# Fitting a minibinder to a Maritalea Hpt domain

The site on this Hpt domain-containing protein from Maritalea posed a problem of mixed chemistry. Its helices and an adjoining loop set greasy side chains among charged and polar ones, so a binder had to cover the former without stranding the latter away from water.

Target sequence: MANAASRVVQKSTGHTSEGHERWIDLVFLGRQTMGNKSLEIEILKLFRSQLDIHLSQLAHLEDDTQLRVRLHTIKGAAHGVGAIEVGQLAAKAEKELLDTGHVQPSAMNRLRYAVQQTSDFIGELLTTK

Starting minibinder, 63 residues: MPEAESREELIRAIDEAAEELDPSARPLRRLLRRVRELARKPGPEGRRRARGLLRAIEFFLAQ

Modelled complex:
């Protein structure tokens, strides 16, 4: 019953086709906007413009309540647009804060990295024809 | 009619978000108007989509 045909791995041709869904799942986003392309573009522009600002504000928060609210909001924003990795990392950080009262610097660094990768990916989408 | 009440709550949340906007935030106001239109579509799919998008927009509003 085992079929090895689905295990054939195609090499990436441009370093761009694999893993991009983890930054923004465009199929999901198209479904969320119910096919409205201009709405999709406006959402991506707004999401990109705010990512670095809100993450920088998170790095400066001393109040755990504010941090928790911000992480929850980032999680919801990410889920709404299909930013899979940002959403997962924000959810993990929120759970860590709720469970232990702290978020490790490494968890914040992973979130920051995913934000950078997502922002860069959106930027390339908006400048590509 | 739980679905109707849920729609009304969602529309109220969208309207509250729009009221909080700086008058110069025209693109975000336009986006909220489009999300509101999704929320009014018949059936639960429009509401699910609009709720997801509203949460994304709340990220932009959280300053």
């Amino acid at each position: 019953m085992a079929n090895a045909a689905s295990r054939v791995v195609q090499k990436s041709t441009g370093h761009t086709s694999e893993g991009h869904e983890r930054w923004i799942d465009l199929v999901f986003l198209g479904r969320q906007t119910m096919g409205n392309k201009s709405l999709e573009i406006e959402i991506l522009k707004l999401f990109r413009s705010q990512l670095d600002i809100h993450l920088s504000q998170l790095a400066h928060l001393e109040d755990d309540t504010q941090l928790r609210v911000r992480l929850h909001t980032i999680k919801g924003a990410a889920h709404g647009v299909g930013a899979i990795e940002v959403g997962q990392l924000a959810a993990k950080a929120e759970k860590e804060l709720l469970d232990t009262g702290h978020v490790q610097p490494s968890a914040m660094n992973r979130l920051r990295y995913a934000v950078q990768q997502t922002s860069d990916f959106i930027g390339e989408l908006l400048t590509t024809k | 009619m739980p679905e109707a009440e849920s729609r009304e709550e969602l529309i109220r949340a969208i309207d509250e978000a729009a009221e909080e906007l700086d008058p110069s935030a025209r693109p975000l106001r336009r986006l909220l108007r489009r999300v509101r239109e999704l929320a009014r579509k018949p059936g639960p799919e429009g509401r699910r989509r609009a709720r997801g998008l509203l949460r994304a927009i709340e990220f932009f509003l959280a300053q």

All structures and binding effects described here were inferred by computation, not observed. Each step mutated the parent sequence, meaning the best design up to that point.

## Step 1: aspartate in place of Leu53

Leu53, in the binder's third helix, lay against target Gln32 and Ile43. With aspartate there, predicted binding was severely compromised. No reliable pose emerged, plausibly because a carboxylate was costly to bury beside isoleucine.

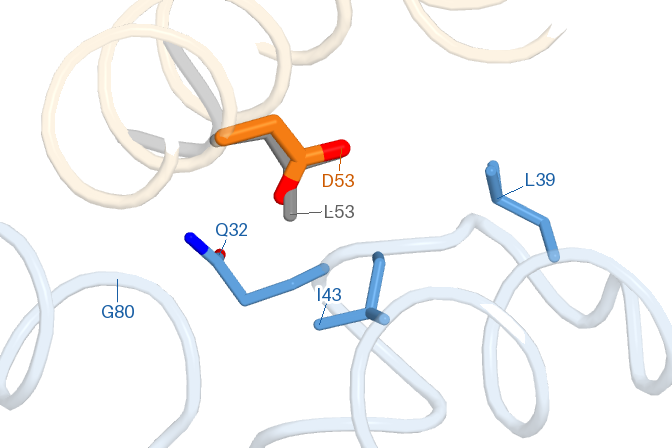
Aspartate (orange) in place of Leu53 (gray), overlaid on the earlier pose, with target Gln32, Leu39, Ile43 and Gly80 in blue. These views use one predicted model apiece and draw its polar contacts as dashes; the text follows the consensus of the predictions, so the two can differ.

## Step 2: leucine in place of Arg49

Binder Arg49, also in helix 3, hydrogen-bonded to target Gln32 and touched Met34 and the like-charged Arg31. The model indicated that leucine weakened the interface. The variant could not be placed with confidence, but arginine's contacts may have outweighed any repulsion.

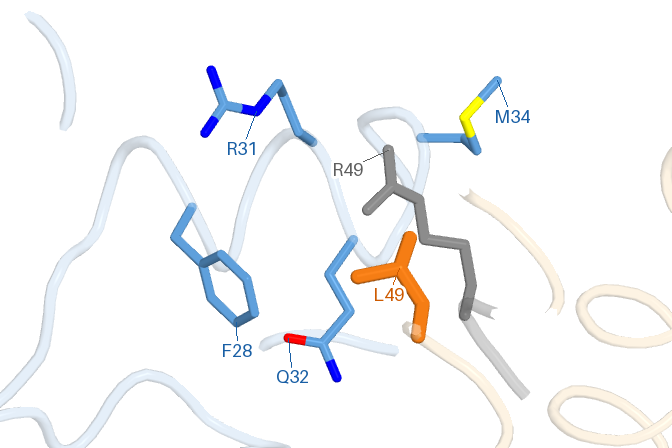
Leucine in place of Arg49, with target Phe28, Arg31, Gln32 and Met34.

## Step 3: leucine in place of Arg34, tyrosine in place of Phe59

Binder Arg34, in helix 2, hydrogen-bonded to target Ser38 and touched Leu39; binder Phe59, in helix 3, covered target Thr73 and Ala77. Judged against the parent sequence, the double mutant's predicted hold was firmer, and both mutations were carried forward.

Leucine rested on target Ser38 and Leu39, while tyrosine kept the ring's contacts and added target Gly76. Better packing at either position could have explained the gain.

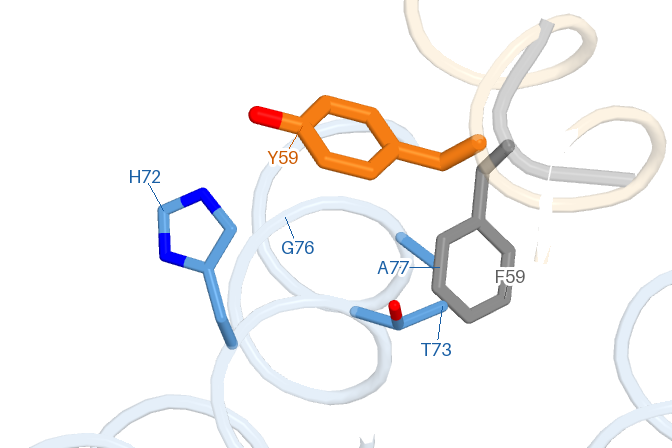
Tyrosine in place of Phe59, the old binder overlaid on the new pose, with target His72, Thr73, Gly76 and Ala77.

## Step 4: methionine in place of Arg30, histidine in place of Tyr59

Binder Arg30, in helix 2, formed a salt bridge with target Glu42, and binder Tyr59 covered target Thr73, Gly76 and Ala77. In this variant the modelled hold was much weaker, with no dependable pose. Losing the charge pair, the larger ring or both may have been responsible.

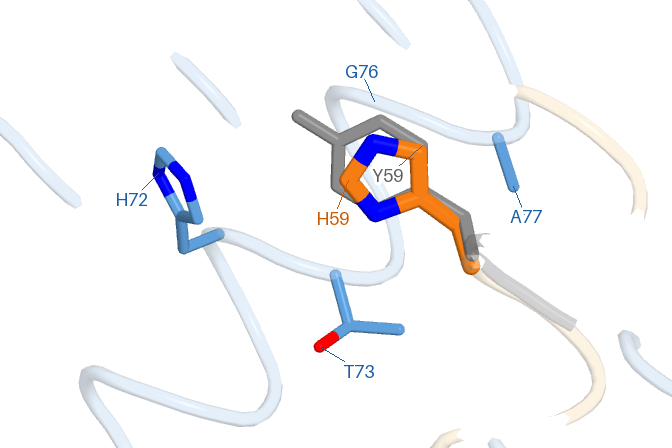
Histidine in place of Tyr59, with target His72, Thr73, Gly76 and Ala77.

## Step 5: arginine in place of Gln63

The binder's terminal Gln63 hydrogen-bonded to target Thr73. The arginine variant was expected to keep about the same affinity and was not adopted. It lost that bond and approached the like-charged target Arg70, suggesting a forgiving chain end.

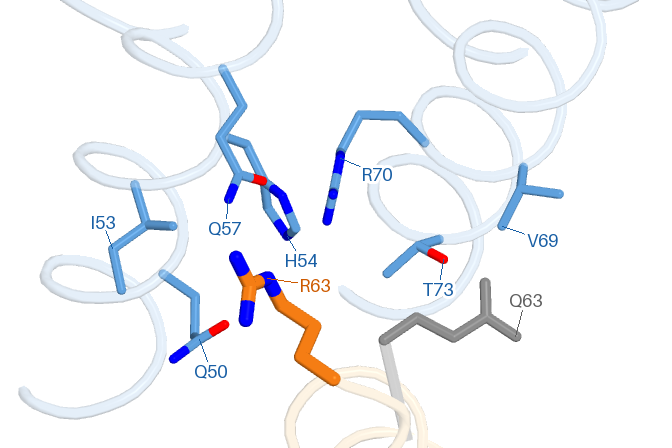
Arginine in place of Gln63, with target residues including Arg70 and Thr73.

## Step 6: glutamine in place of Glu45

Binder Glu45, in helix 3, leaned on Met34 in the target's loop. Computed affinity stayed essentially flat with glutamine, and the parent sequence stood. The contact persisted, so it apparently needed no charge.

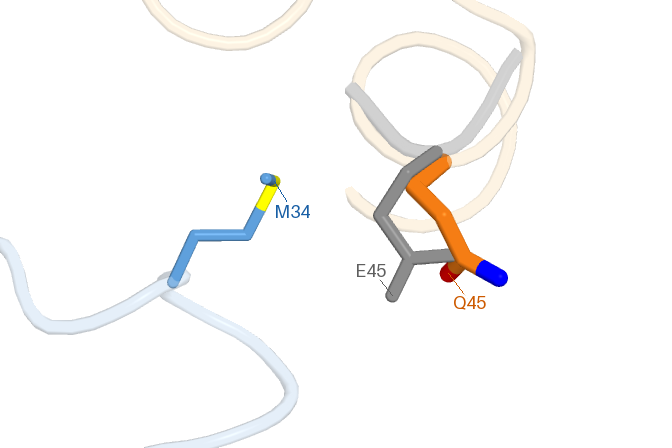
Glutamine in place of Glu45, with target Met34.

## Step 7: glutamate in place of Leu28

Binder Leu28, in helix 2, touched target Leu46. With glutamate there, binding was predicted to improve, and the mutation joined the parent sequence. Glutamate touched the same leucine, so the contacts did not explain the gain.

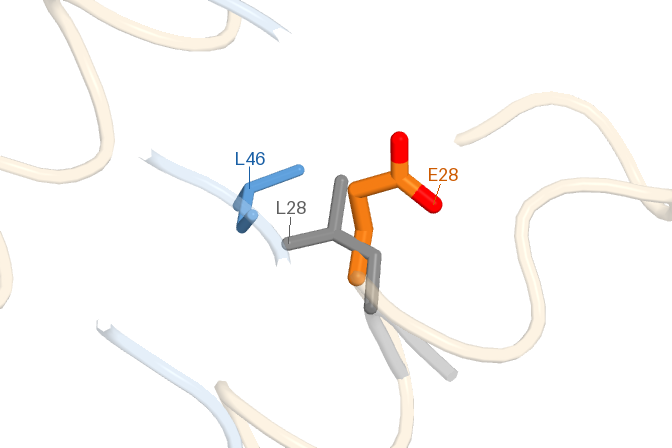
Glutamate in place of Leu28, with target Leu46.

## Step 8: leucine in place of Arg49

In the updated parent sequence, Arg49 still hydrogen-bonded to target Gln32 and lay against Arg31 and Met34. According to the model, leucine weakened the interface greatly. It still touched target Gln32 and Met34, but the hydrogen bond disappeared, and binder Glu45 came away from target Met34. Arginine's reach and polar tip probably helped seat this end of the helix.

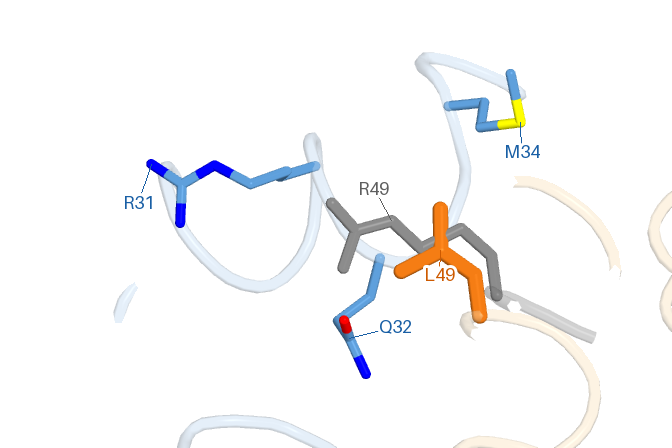
Leucine in place of Arg49, with target Arg31, Gln32 and Met34.

## Step 9: tyrosine in place of Lys41, leucine in place of Arg49

Lys41, in a binder loop, touched target Met34, as did binder Arg49 alongside its bond to target Gln32. Compared with the parent sequence, this pair gave a far looser predicted hold and no trustworthy pose. The leucine had already caused a large loss by itself.

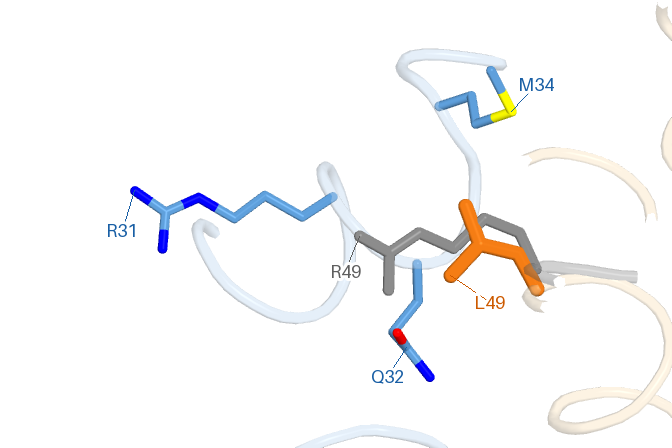
Leucine in place of Arg49 in the double mutant, with target Arg31, Gln32 and Met34.

## Step 10: tyrosine in place of Lys41

Here only binder Lys41, against target Met34, changed. The modelled hold was essentially unchanged, and lysine stayed. Tyrosine met the same methionine, which pointed to the leucine as the liability in the previous step.

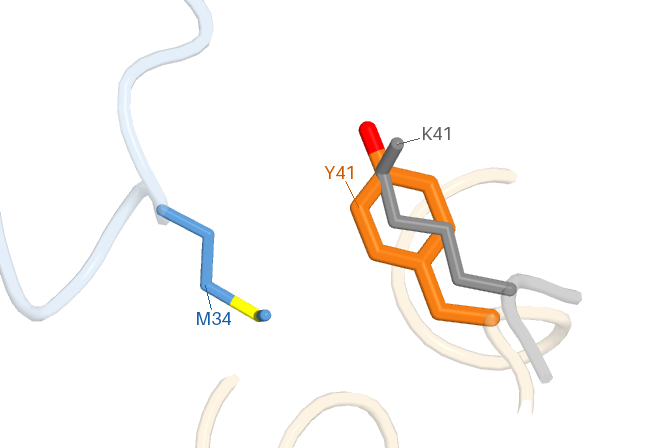
Tyrosine in place of Lys41, with target Met34.

## Step 11: tyrosine in place of Leu38, threonine in place of Gln63

Binder Leu38, in helix 2, pressed on target Met34, while binder Gln63 now hydrogen-bonded to target Gln50 and His54. The variant was expected to lose much of its affinity, and its placement was uncertain. A bulky ring might have crowded the target's loop, though this step could not separate the mutations.

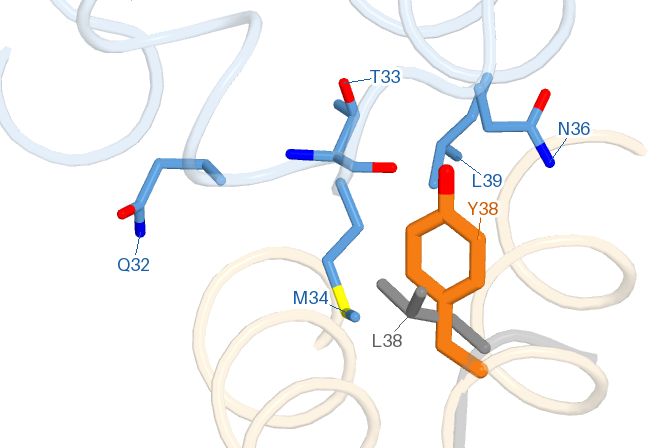
Tyrosine in place of Leu38, overlaid on the earlier pose, with target Gln32, Thr33, Met34, Asn36 and Leu39.

## Step 12: arginine in place of Lys41

Binder Lys41 again started against target Met34. Computed affinity was about level with arginine, which was not retained. Lysine, tyrosine and arginine all made this contact, suggesting that it demanded little specific chemistry.

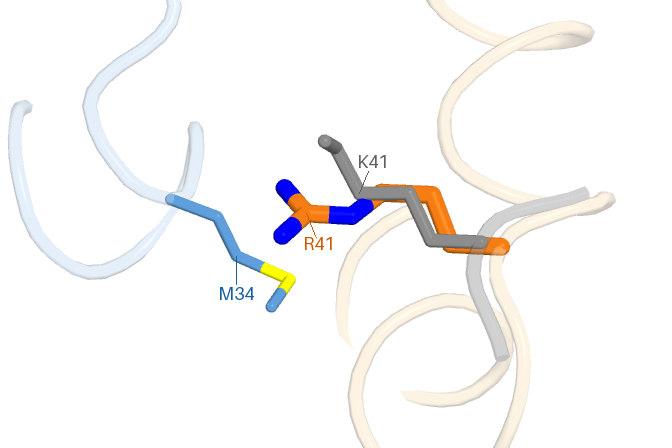
Arginine in place of Lys41, with target Met34.

## Step 13: glutamine in place of Tyr59

Binder Tyr59 spanned target Thr73, Gly76 and Ala77. With glutamine substituted, predicted binding was compromised. Only the glycine contact survived; a broad ring probably covered these small residues better than a flexible polar chain could.

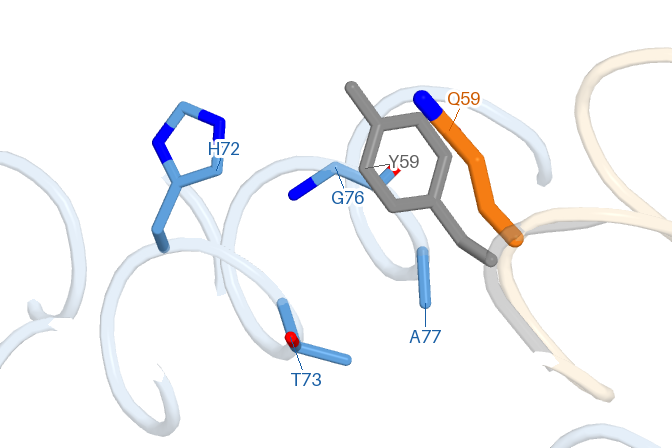
Glutamine in place of Tyr59, with target His72, Thr73, Gly76 and Ala77.

## Step 14: histidine in place of Ala56

Binder Ala56, in helix 3, sat against target Gly80. The model reported a weaker interface with histidine, although the ring also reached target Ala77. Glycine lets helices approach closely, and the added bulk may have hindered that approach.

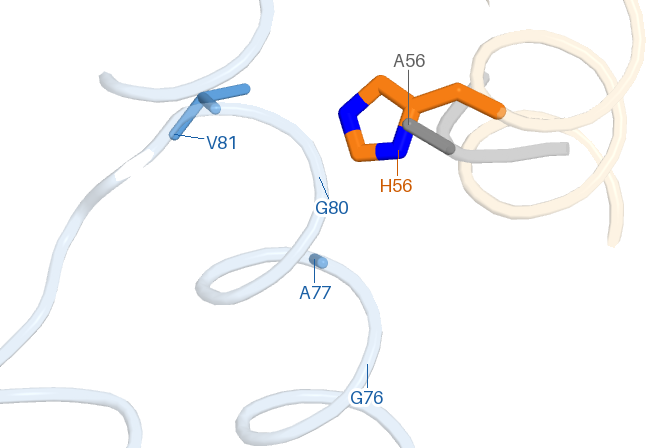
Histidine in place of Ala56, with target Gly76, Ala77, Gly80 and Val81.

## Step 15: glutamine in place of Leu31, leucine in place of Glu45

Binder Leu31, in helix 2, nestled against target Glu42, Ile43 and Leu46; binder Glu45 touched target Met34. Relative to the parent sequence, the predicted hold was far looser, and no convincing pose was found. An amide on that largely greasy patch was a plausible cause, but neither mutation was tested alone.

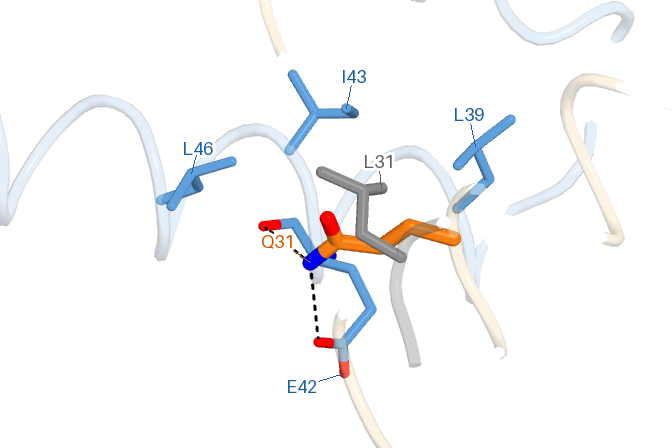
Glutamine in place of Leu31, with target Leu39, Glu42, Ile43 and Leu46.

## Step 16: serine in place of Ala56

The methyl group of binder Ala56 faced target Gly80. In the serine variant, the computed hold scarcely changed, and alanine remained. Serine kept the contact, suggesting that histidine's difficulty had been size more than polarity.

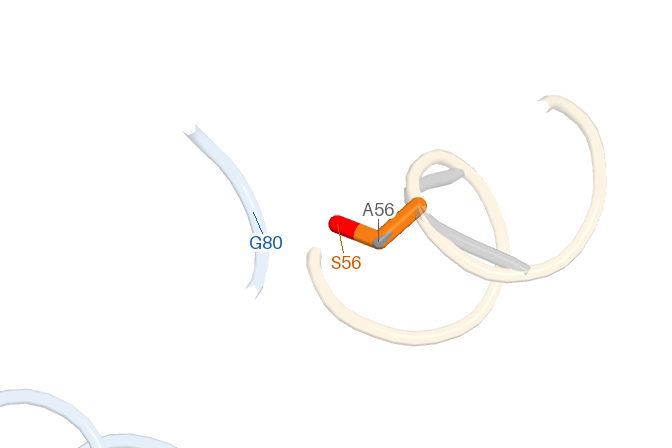
Serine in place of Ala56, with target Gly80.

## Step 17: alanine in place of Leu53

Binder Leu53 now contacted target Gln32, Thr33, Leu39 and Ile43. The alanine variant was predicted to lose affinity sharply and had no reliable pose. Since both alanine and aspartate fared badly, the position seemed to need hydrophobic bulk, beyond mere absence of charge.

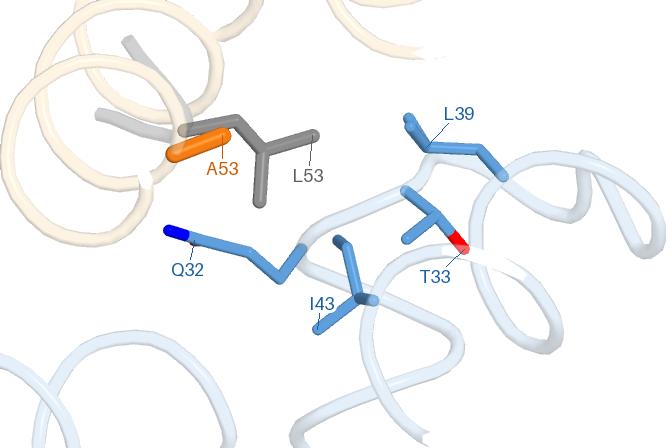
Alanine in place of Leu53, with target Gln32, Thr33, Leu39 and Ile43.

## Step 18: threonine in place of Gln63

Binder Gln63 hydrogen-bonded to target Gln50 and His54. Computed affinity held roughly steady with threonine, and the parent sequence was kept. Threonine only grazed those residues, so the bonds appeared dispensable, implicating tyrosine in place of Leu38 in the loss at step 11.

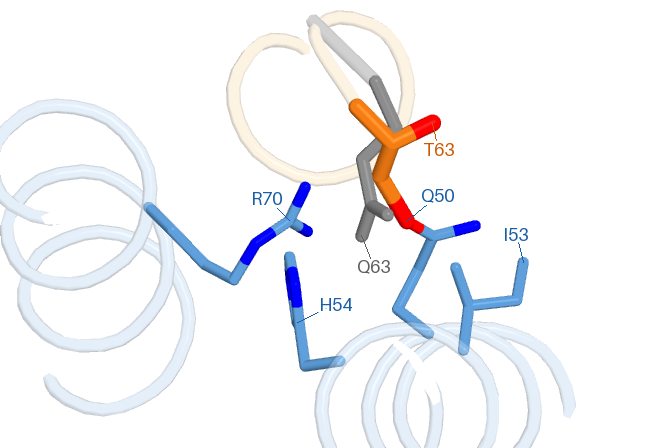
Threonine in place of Gln63, with target Gln50, Ile53, His54 and Arg70.

## Step 19: methionine in place of Phe60

Binder Phe60, in helix 3, lay against target Leu46, Phe47, Gln50 and Ala77. With methionine there, predicted binding improved greatly, and the mutation was kept.

Methionine retained those partners and added target Ile43. Binder Ile57 also reached that isoleucine, while binder Glu28 left target Leu46. The flexible thioether chain probably fitted where a rigid ring could not, letting the helix settle against the target.

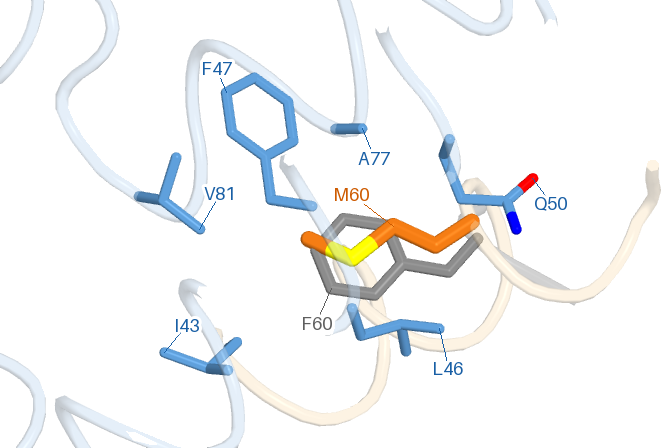
Methionine in place of Phe60, with target Ile43, Leu46, Phe47, Gln50, Ala77 and Val81.

## The resulting design

The best design came from step 19 and carried Glu28, Leu34, Tyr59 and Met60. It was predicted to bind far better than the starting minibinder. In its confidently modelled interface, binder Tyr59 also hydrogen-bonded to target His72.

Final sequence: MPEAESREELIRAIDEAAEELDPSARPERRLLRLVRELARKPGPEGRRRARGLLRAIEYMLAQ

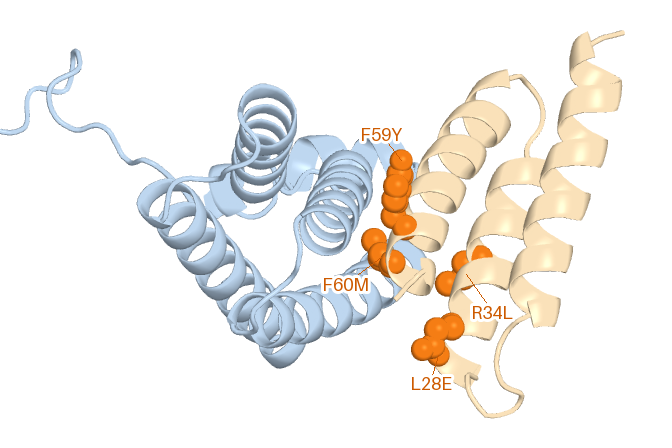
The final complex, with the target pale blue, the binder pale orange and side chains differing from the start as orange spheres.

## What this target wanted from a binder

The predictions favored a hydrophobic centre: binder Leu53 against target Leu39 and Ile43, and flexible binder Met60 against target Ile43, Leu46 and Phe47. Around it, they preferred a small residue at binder position 56 opposite target Gly80, a broad aromatic ring at 59 over target Thr73, Gly76 and Ala77, and arginine at 49 reaching target Gln32.

Evidence for binder leucines at 31, 34 and 38, and for the salt bridge from binder Arg30 to target Glu42, came from paired mutations and was less secure. Binder Glu28 was favored for no evident reason, while binder positions 41, 45 and 63 tolerated the single mutations tried.

The predictions argued against shrinking or charging binder position 53, adding bulk at 56 and probably 38, exchanging the ring at 59 for an amide, or giving up Arg49 for leucine merely because a like charge lay nearby.